# Reading a nanobody interface with MazG

The starting design is a nanobody (VHH) modelled against a largely helical surface of its target, an archaeal MazG nucleotide pyrophosphohydrolase.

Target sequence: MRCDLEELQKFVESEYFLKDFNRGVEATALWFVEEVGELAEAIIKGEGLEEEFADVLAWLLSLANLLNVDLCEAFKKKYLERTRRGAPP

Starting design: QVQLQESGGGLVQAGGSLRLSCAASGSTSSINIMGWYRQAPGKEREFVAAIGRFGGTGYADSVKGRFTISRDNAKNTVYLQMNSLKPEDTAVYYCAVRTVYSTEFDYWGQGTQVTVSS

This is the structural model for those sequences.
């Protein structure tokens, strides 16, 4: 598997679709927030950083899949297409 | 507003195959998850299969290995290929979609009858 945003989003859907489907959007959003907290703790402790970044990304990918958001296209439209129009990088 | 139109139901002998189709129209850009449910006489409606927009799938244990769900995003159409059919698969099959505005399936088709004779 290539490590790019589109392929990661497809991978997470293929691996976690049924779990994410059954959990639902709201619970998935709560787990994403919890994982952001785990990342913050990893920063403070200076350990587990790579694992927590990966977990945060995985939850974001799951949430985007549940909400029909193409992350790559969303980022390009927000930051690459609009950077000349004053959108913050 | 999403409208769903099912087709492909009918009568088939045990061991046979059918392919159901469901075309979505209306506000289709909001569709995230498409799926199939079924309801046999005297029973509650039960989950059969669902598919995400990237092709991730989920199946009820009773149909896993025999049924295949697929979708054509360009046509806003979901399919259910049903192989090795059994009399217990007899039911009304309902197409369903979940839009990004809901945490549950929020639009349903009228249903199509599948009857599997022994």
């Amino acid at each position: 598997m290539r490590c790019d945003l589109e392929e990661l989003q497809k991978f997470v859907e293929s691996e976690y679709f049924l779990k994410d489907f059954n959990r639902g959007v709201e619970a998935t959003a709560l787990w994403f927030v919890e994982e952001v907290g785990e990342l913050a703790e990893a920063i403070i402790k200076g350990e587990g950083l790579e694992e927590e970044f990966a977990d945060v990304l995985a939850w974001l990918l799951s949430l985007a899949n549940l909400l029909n958001v193409d992350l790559c296209e969303a980022f390009k439209k927000k930051y690459l297409e609009r950077t000349r129009r004053g959108a913050p990088p | 507003q999403v409208q769903l139109q099912e087709s492909g139901g009918g009568l088939v002998q045990a061991g046979g195959s059918l392919r159901l189709s469901c075309a979505a129209s209306g506000s289709t850009s909001s569709i995230n998850i498409m799926g199939w449910y079924r309801q046999a006489p005297g029973k509650e409606r039960e989950f059969v299969a669902a598919i995400g927009r990237f092709g991730g799938t989920g199946y009820a244990d009773s149909v896993k290995g025999r049924f295949t769900i697929s979708r054509d995003n360009a046509k806003n159409t979901v399919y259910l290929q049903m192989n090795s059919l059994k009399p217990e698969d007899t039911a009304v099959y309902y197409c369903a979609v979940r839009t990004v505005y809901s945490t549950e399936f929020d639009y349903w088709g009228q249903g199509t009858q599948v009857t599997v004779s022994s």

Residues are numbered sequentially along each chain. The binder's CDR2 backbone hydrogen-bonds to target E13, while binder I33, F47, A50 and F105 cover the aromatic target pair F17 and F21. CDR1 and CDR3 meet the target stretch from N65 to N68.

All structures and binding effects here are computed rather than measured. Each variant carries binder substitutions and is compared with the parent sequence, the best design so far.

## I51F, G52Y, R98E

What follows from two new CDR2 rings and a CDR3 charge reversal?

Result: Predicted affinity falls. I51 and G52 only graze target F17, and R98 hydrogen-bonds to the target L66 backbone. The rings may crowd CDR2, but the variant has no reliable pose to confirm this.

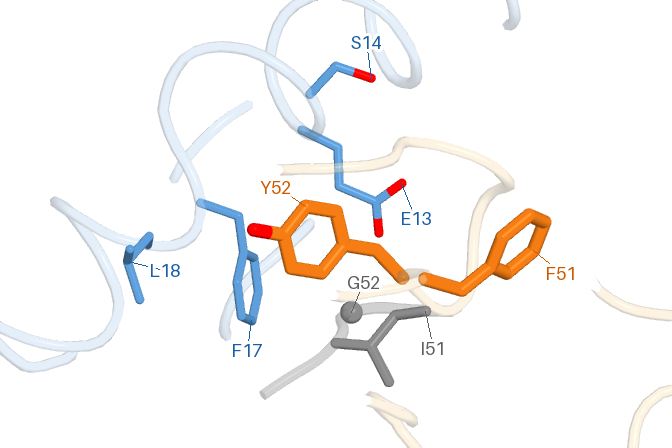
G52Y and I51F near target E13 and F17, with old side chains gray, new ones orange and target residues blue. Here and below, any dashes link polar atoms that lie close in one sampled model; the description keeps to bonds found in a majority of the models.

## G52F, F54L, T57Y

Does redistributing the aromatic side chains of CDR2 help?

Result: The variant comes out behind in the prediction. F54 rests against target Q9, K10, E13 and N65, a surface that the smaller leucine may cover less well. The new contacts are uncertain.

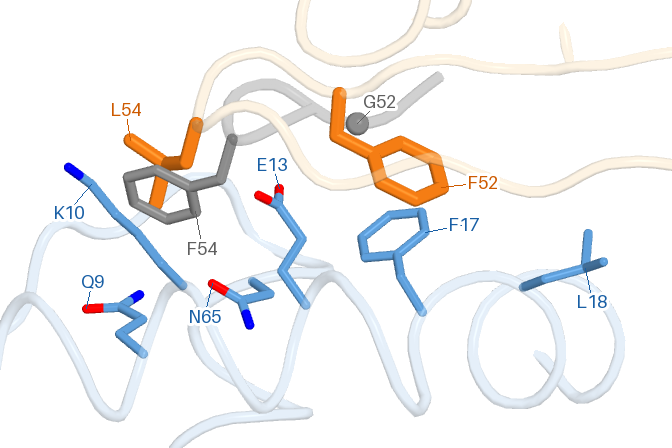
F54L and G52F near target Q9, E13, F17 and N65.

## S29G, G52N, R53K

Can lysine replace R53 alongside S29G and G52N?

Result: The combination is computed to be unfavorable. R53 hydrogen-bonds to target N68 and the backbone of N68 and V69. Lysine keeps the charge but may not reproduce that network. No dependable pose emerges.

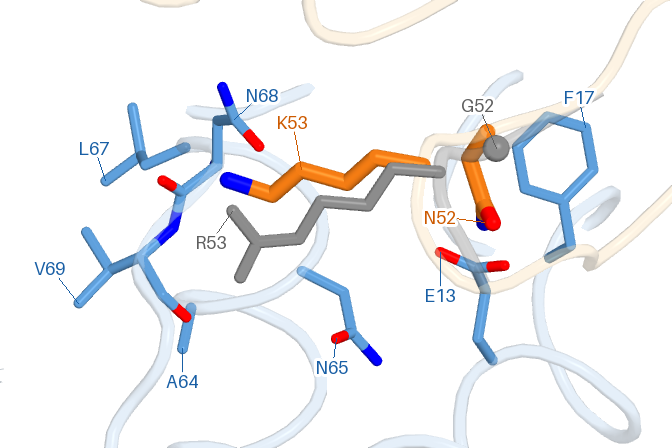
R53K and G52N laid onto the parent's pose, near target E13, N68 and V69.

## N32M, T57M, V100D

How do two methionines and an aspartate fare?

Result: They are predicted to impair binding. N32 hydrogen-bonds to the target backbone at N65 and L66, and V100 lies against target L67 and N68. The variant's placement is unclear, but losing an amide or burying a charge could be costly.

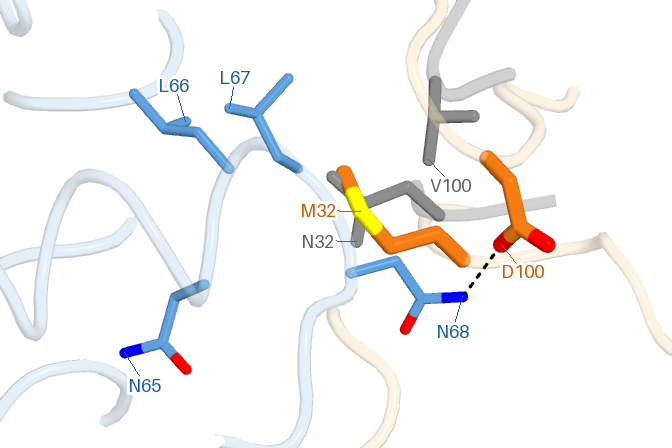
N32M and V100D beside target N65 through N68.

## N32F, I33L, R53V

What if positions 32, 33 and 53 are all hydrophobic?

Result: Predicted affinity drops, with no settled pose. Leucine resembles I33, which touches target F17 and F21, but phenylalanine and valine cannot supply the side-chain hydrogen bonds of N32 and R53, a plausible cost.

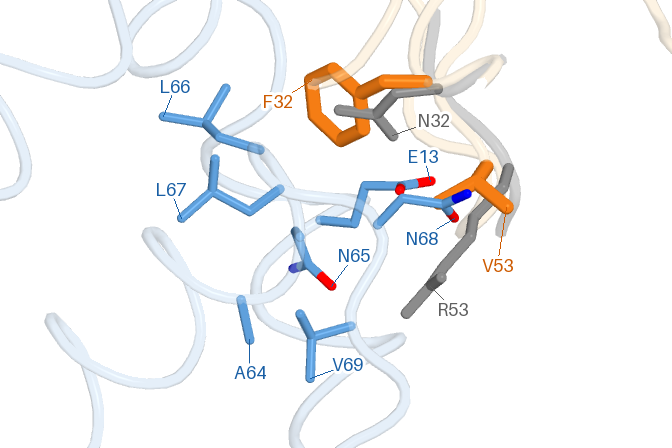
N32F and R53V laid onto the parent's pose, near target N65, L66 and N68.

## S29K, R53V, V100F

Does valine at 53 suit a design with S29K and V100F?

Result: This set is predicted to be harmful. All three original residues touch target N68, S29 only lightly. Losing arginine's hydrogen bonds or enlarging V100 may matter, but the modelled complex is too uncertain to say.

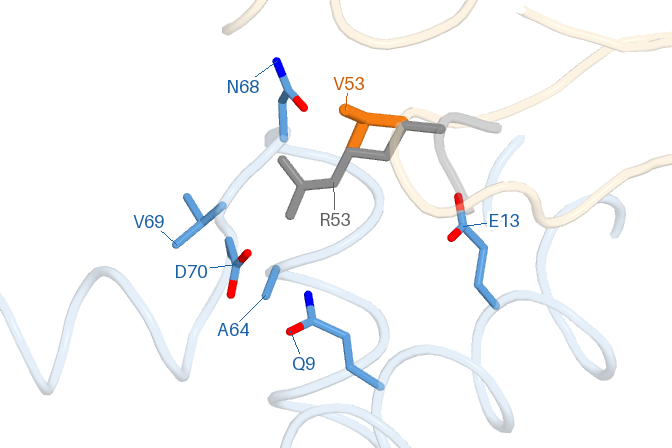
R53V near target E13, N68 and V69.

## I51R, G52D, R53K

What do three consecutive charges do in CDR2?

Result: The variant is computed to be unfavorable. G52 sits close to target E13 and F17, so aspartate could bring both crowding and charge repulsion, although no trustworthy pose shows this.

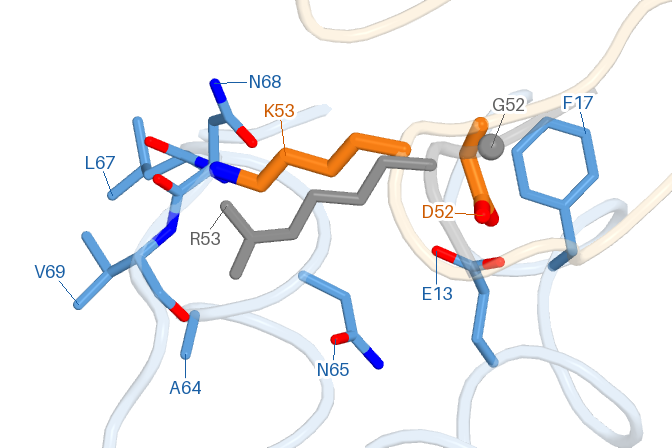
R53K and G52D laid onto the parent's pose, near target E13, F17 and N68.

## A50T, G52Y, G55E

What happens when three small CDR2 residues grow?

Result: The design comes out behind in the prediction. A50 contacts target F17, and the G55 backbone hydrogen-bonds to target E13. Larger residues may obstruct this close approach, but their contacts are unresolved.

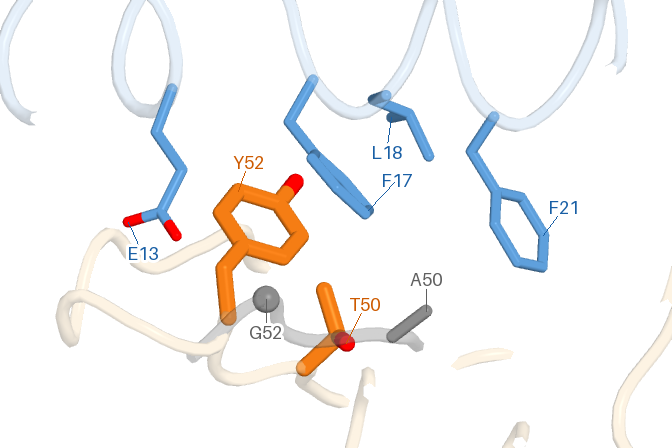
G52Y and A50T near target E13, F17 and F21.

## I33Y, R53Y

How does the interface respond to two tyrosines?

Result: Predicted affinity rises, and this variant becomes the parent sequence. Y33 keeps isoleucine's contacts with target F17 and F21, and its ring may suit these aromatic partners better. Y53 retains the backbone hydrogen bond to target E13 and the packing against N68, but gives up arginine's other hydrogen bonds. Binder N32 gains a hydrogen bond to target N68 while losing one to L66. Either substitution could be responsible.

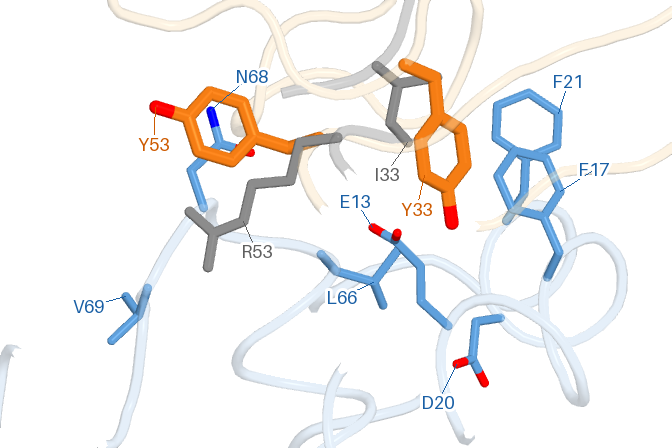
R53Y and I33Y near target E13, F17, F21 and N68.

## I31V, R98K, F105W

What do three conservative substitutions change?

Result: They are predicted to improve binding greatly, and all enter the parent sequence. V31 keeps a backbone hydrogen bond to target N68. K98 and W105 still contact target F21, though lysine lacks arginine's bond to the target L66 backbone. Elsewhere, binder T57 gains a backbone hydrogen bond to target S14, and binder Y101 settles against target V25 and L67. The broader tryptophan ring or a shifted fit may explain the gain, but no substitution is isolated.

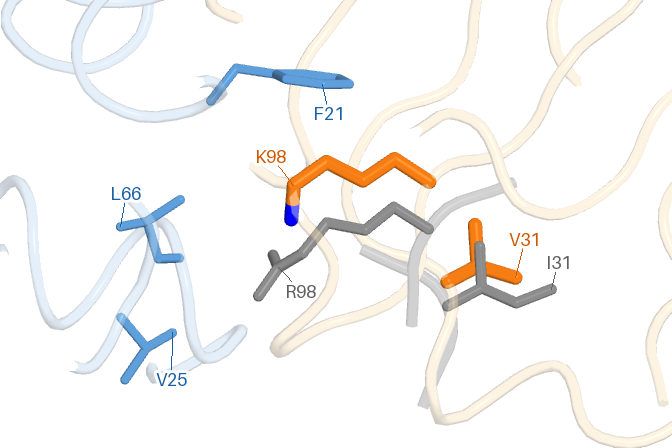
R98K and I31V, with target F21, V25 and L66.

## G56E, Y101M, W105L

What comes of adding an acid to CDR2 and replacing two CDR3 aromatics?

Result: Predicted affinity falls sharply, and no reliable pose remains. The G56 backbone bonds to target E13, which could repel a new glutamate. Replacing Y101 and W105 also removes rings that cover target V25, L67 and F21.

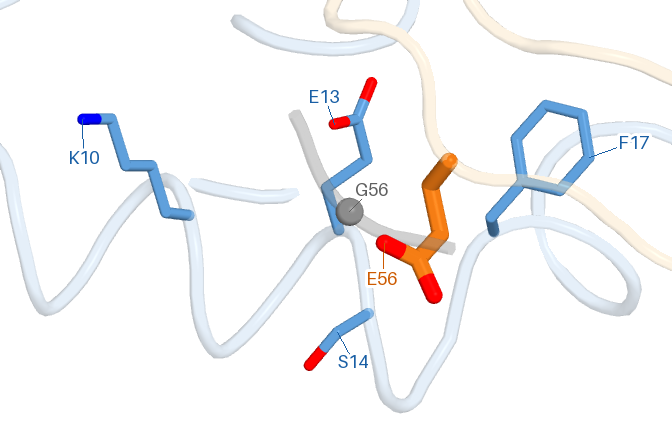
G56E near target E13, S14 and F17.

## Y33I, T103S

Does restoring isoleucine at 33, together with T103S, matter?

Result: The pair is computed to be unfavorable. I33 still meets target F17 and F21, and position 103 remains marginal. However, the contacts recently gained by binder T57 and Y101 disappear. Tyrosine may help seat the binder, though T103S could contribute.

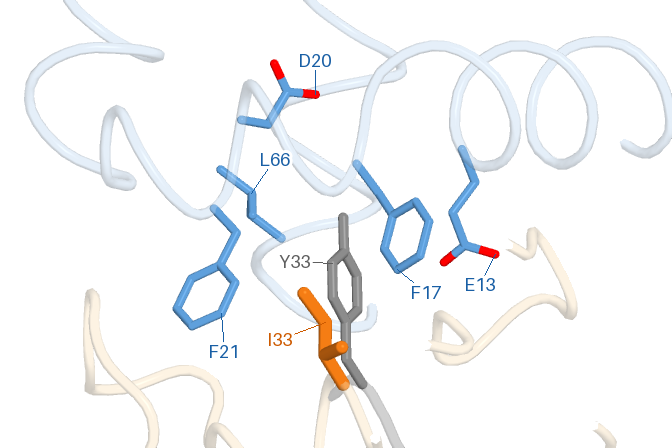
Y33I beside target F17 and F21.

## V31E, F54R, K98N

How do a new acid, base and amide fare together?

Result: The variant comes out far behind in the prediction. F54 spans target Q9, E13, N65, N68, V69 and D70. Arginine adds hydrogen bonds to target N68 and V69 but keeps only the Q9 packing, apparently a poor trade. E31 loses steady target contact, while N98 still touches target F21.

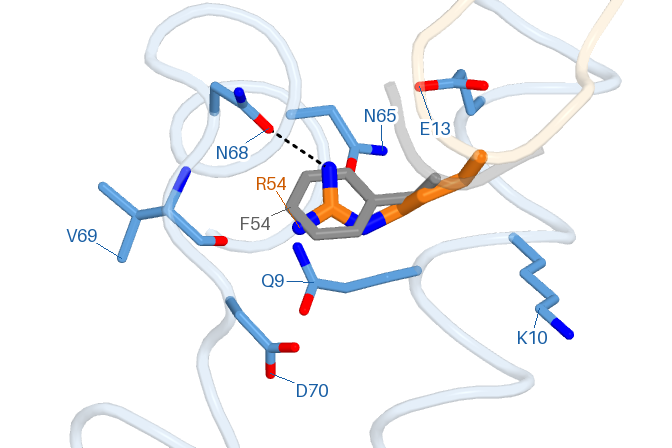
F54R near target Q9, E13, N68 and V69.

## G52S, F54Y

What do two new hydroxyl groups do in CDR2?

Result: They are predicted to be very harmful. S52 gains a hydrogen bond to target E13 and packs against E13 and F17, but Y54 retains only its E13 contacts. Binder V31 and N32 lose hydrogen bonds to target N68 and N65, respectively. The losses seem to outweigh the added bond.

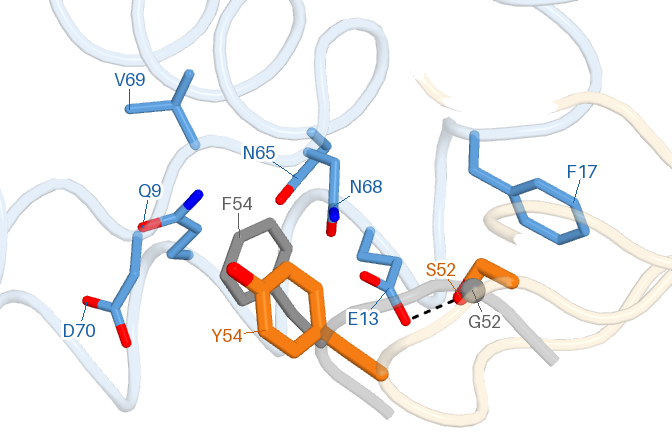
F54Y and G52S near target E13, F17 and N68.

## Y33W, F54G, Y101E

What if one ring grows while two others are removed?

Result: Predicted affinity drops steeply. Glycine cannot replace the broad packing of F54, and glutamate seems ill suited to the hydrophobic target residues V25 and L67. Without a dependable pose, tryptophan's effect is unknown.

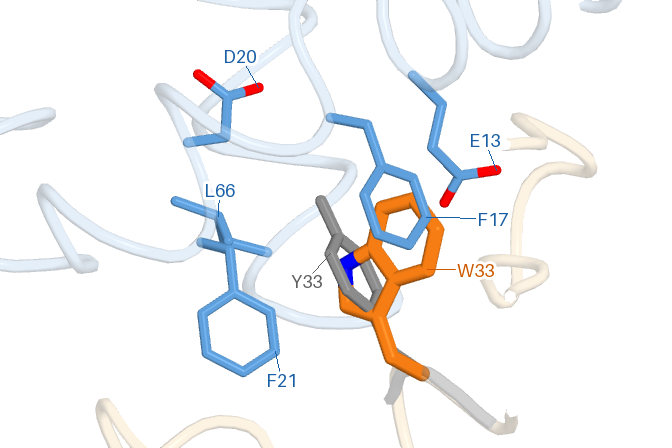
Y33W laid onto the parent's pose, near target F17 and F21.

## V31L, Y33S, F54G

How do small residues at 33 and 54 fare alongside V31L?

Result: The set is predicted to impair binding severely. Two rings vanish, one from target F17 and F21 and one from the surface around E13 and N68. Lost packing is a likely cause, though the new arrangement is uncertain.

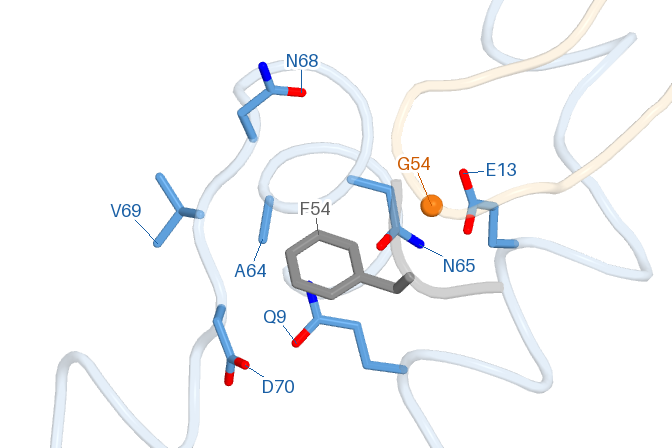
F54G near target Q9, E13, N65 and N68.

## S29R, S30N, G58N

What do larger polar residues do at the interface's edge?

Result: The variant comes out ahead in the prediction, and all three substitutions are kept. R29 and N30, like the serines, only brush target N68. N58 lies against target F17, whereas glycine makes no steady contact. This extra coverage may explain the gain, although G58N is not tested alone.

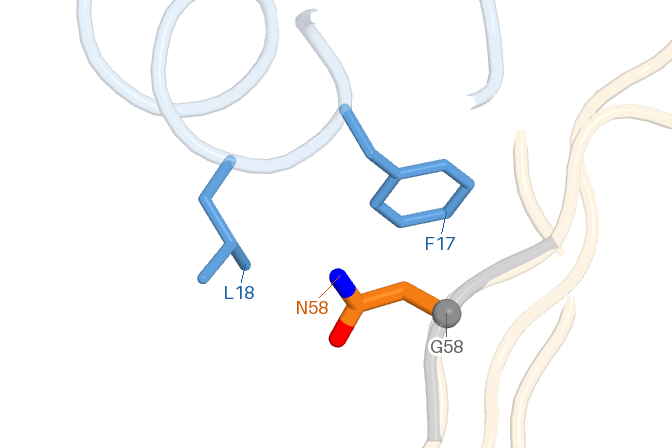
G58N beside target F17 and L18.

## What this target wants from a binder

The best design combines S29R, S30N, I31V, I33Y, R53Y, G58N, R98K and F105W. Its interface is confidently modelled, and its predicted binding is far better than that of the start.

Final design: QVQLQESGGGLVQAGGSLRLSCAASGSTRNVNYMGWYRQAPGKEREFVAAIGYFGGTNYADSVKGRFTISRDNAKNTVYLQMNSLKPEDTAVYYCAVKTVYSTEWDYWGQGTQVTVSS

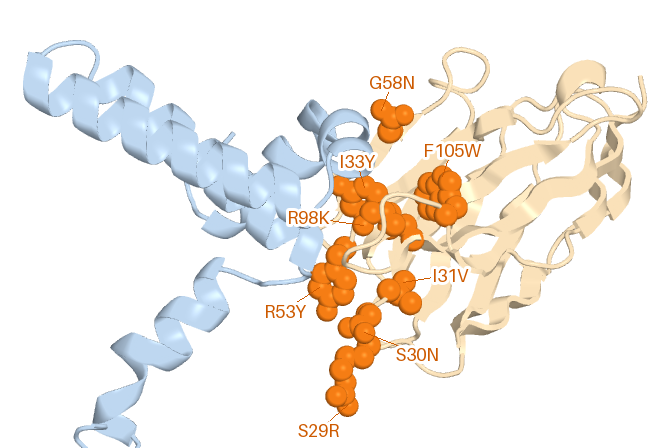
The final complex, with the target pale blue, the binder pale orange and side chains that differ from the start as orange spheres.

The predictions favor broad coverage of target F17 and F21 by the aromatic binder residues Y33 and W105, supported by A50, N58 and K98. They also favor phenylalanine at binder position 54, a hydrogen-bonding amide at 32, and hydrophobic V100 and Y101 against target L67. The binder backbone from 53 to 56 holds target E13, with glycines retained at 52, 55 and 56.

The predictions argue against enlarging those glycines, replacing F54, shrinking Y33 or placing acids at 100 and 101. Because every variant combines substitutions, these preferences remain inferences about individual positions.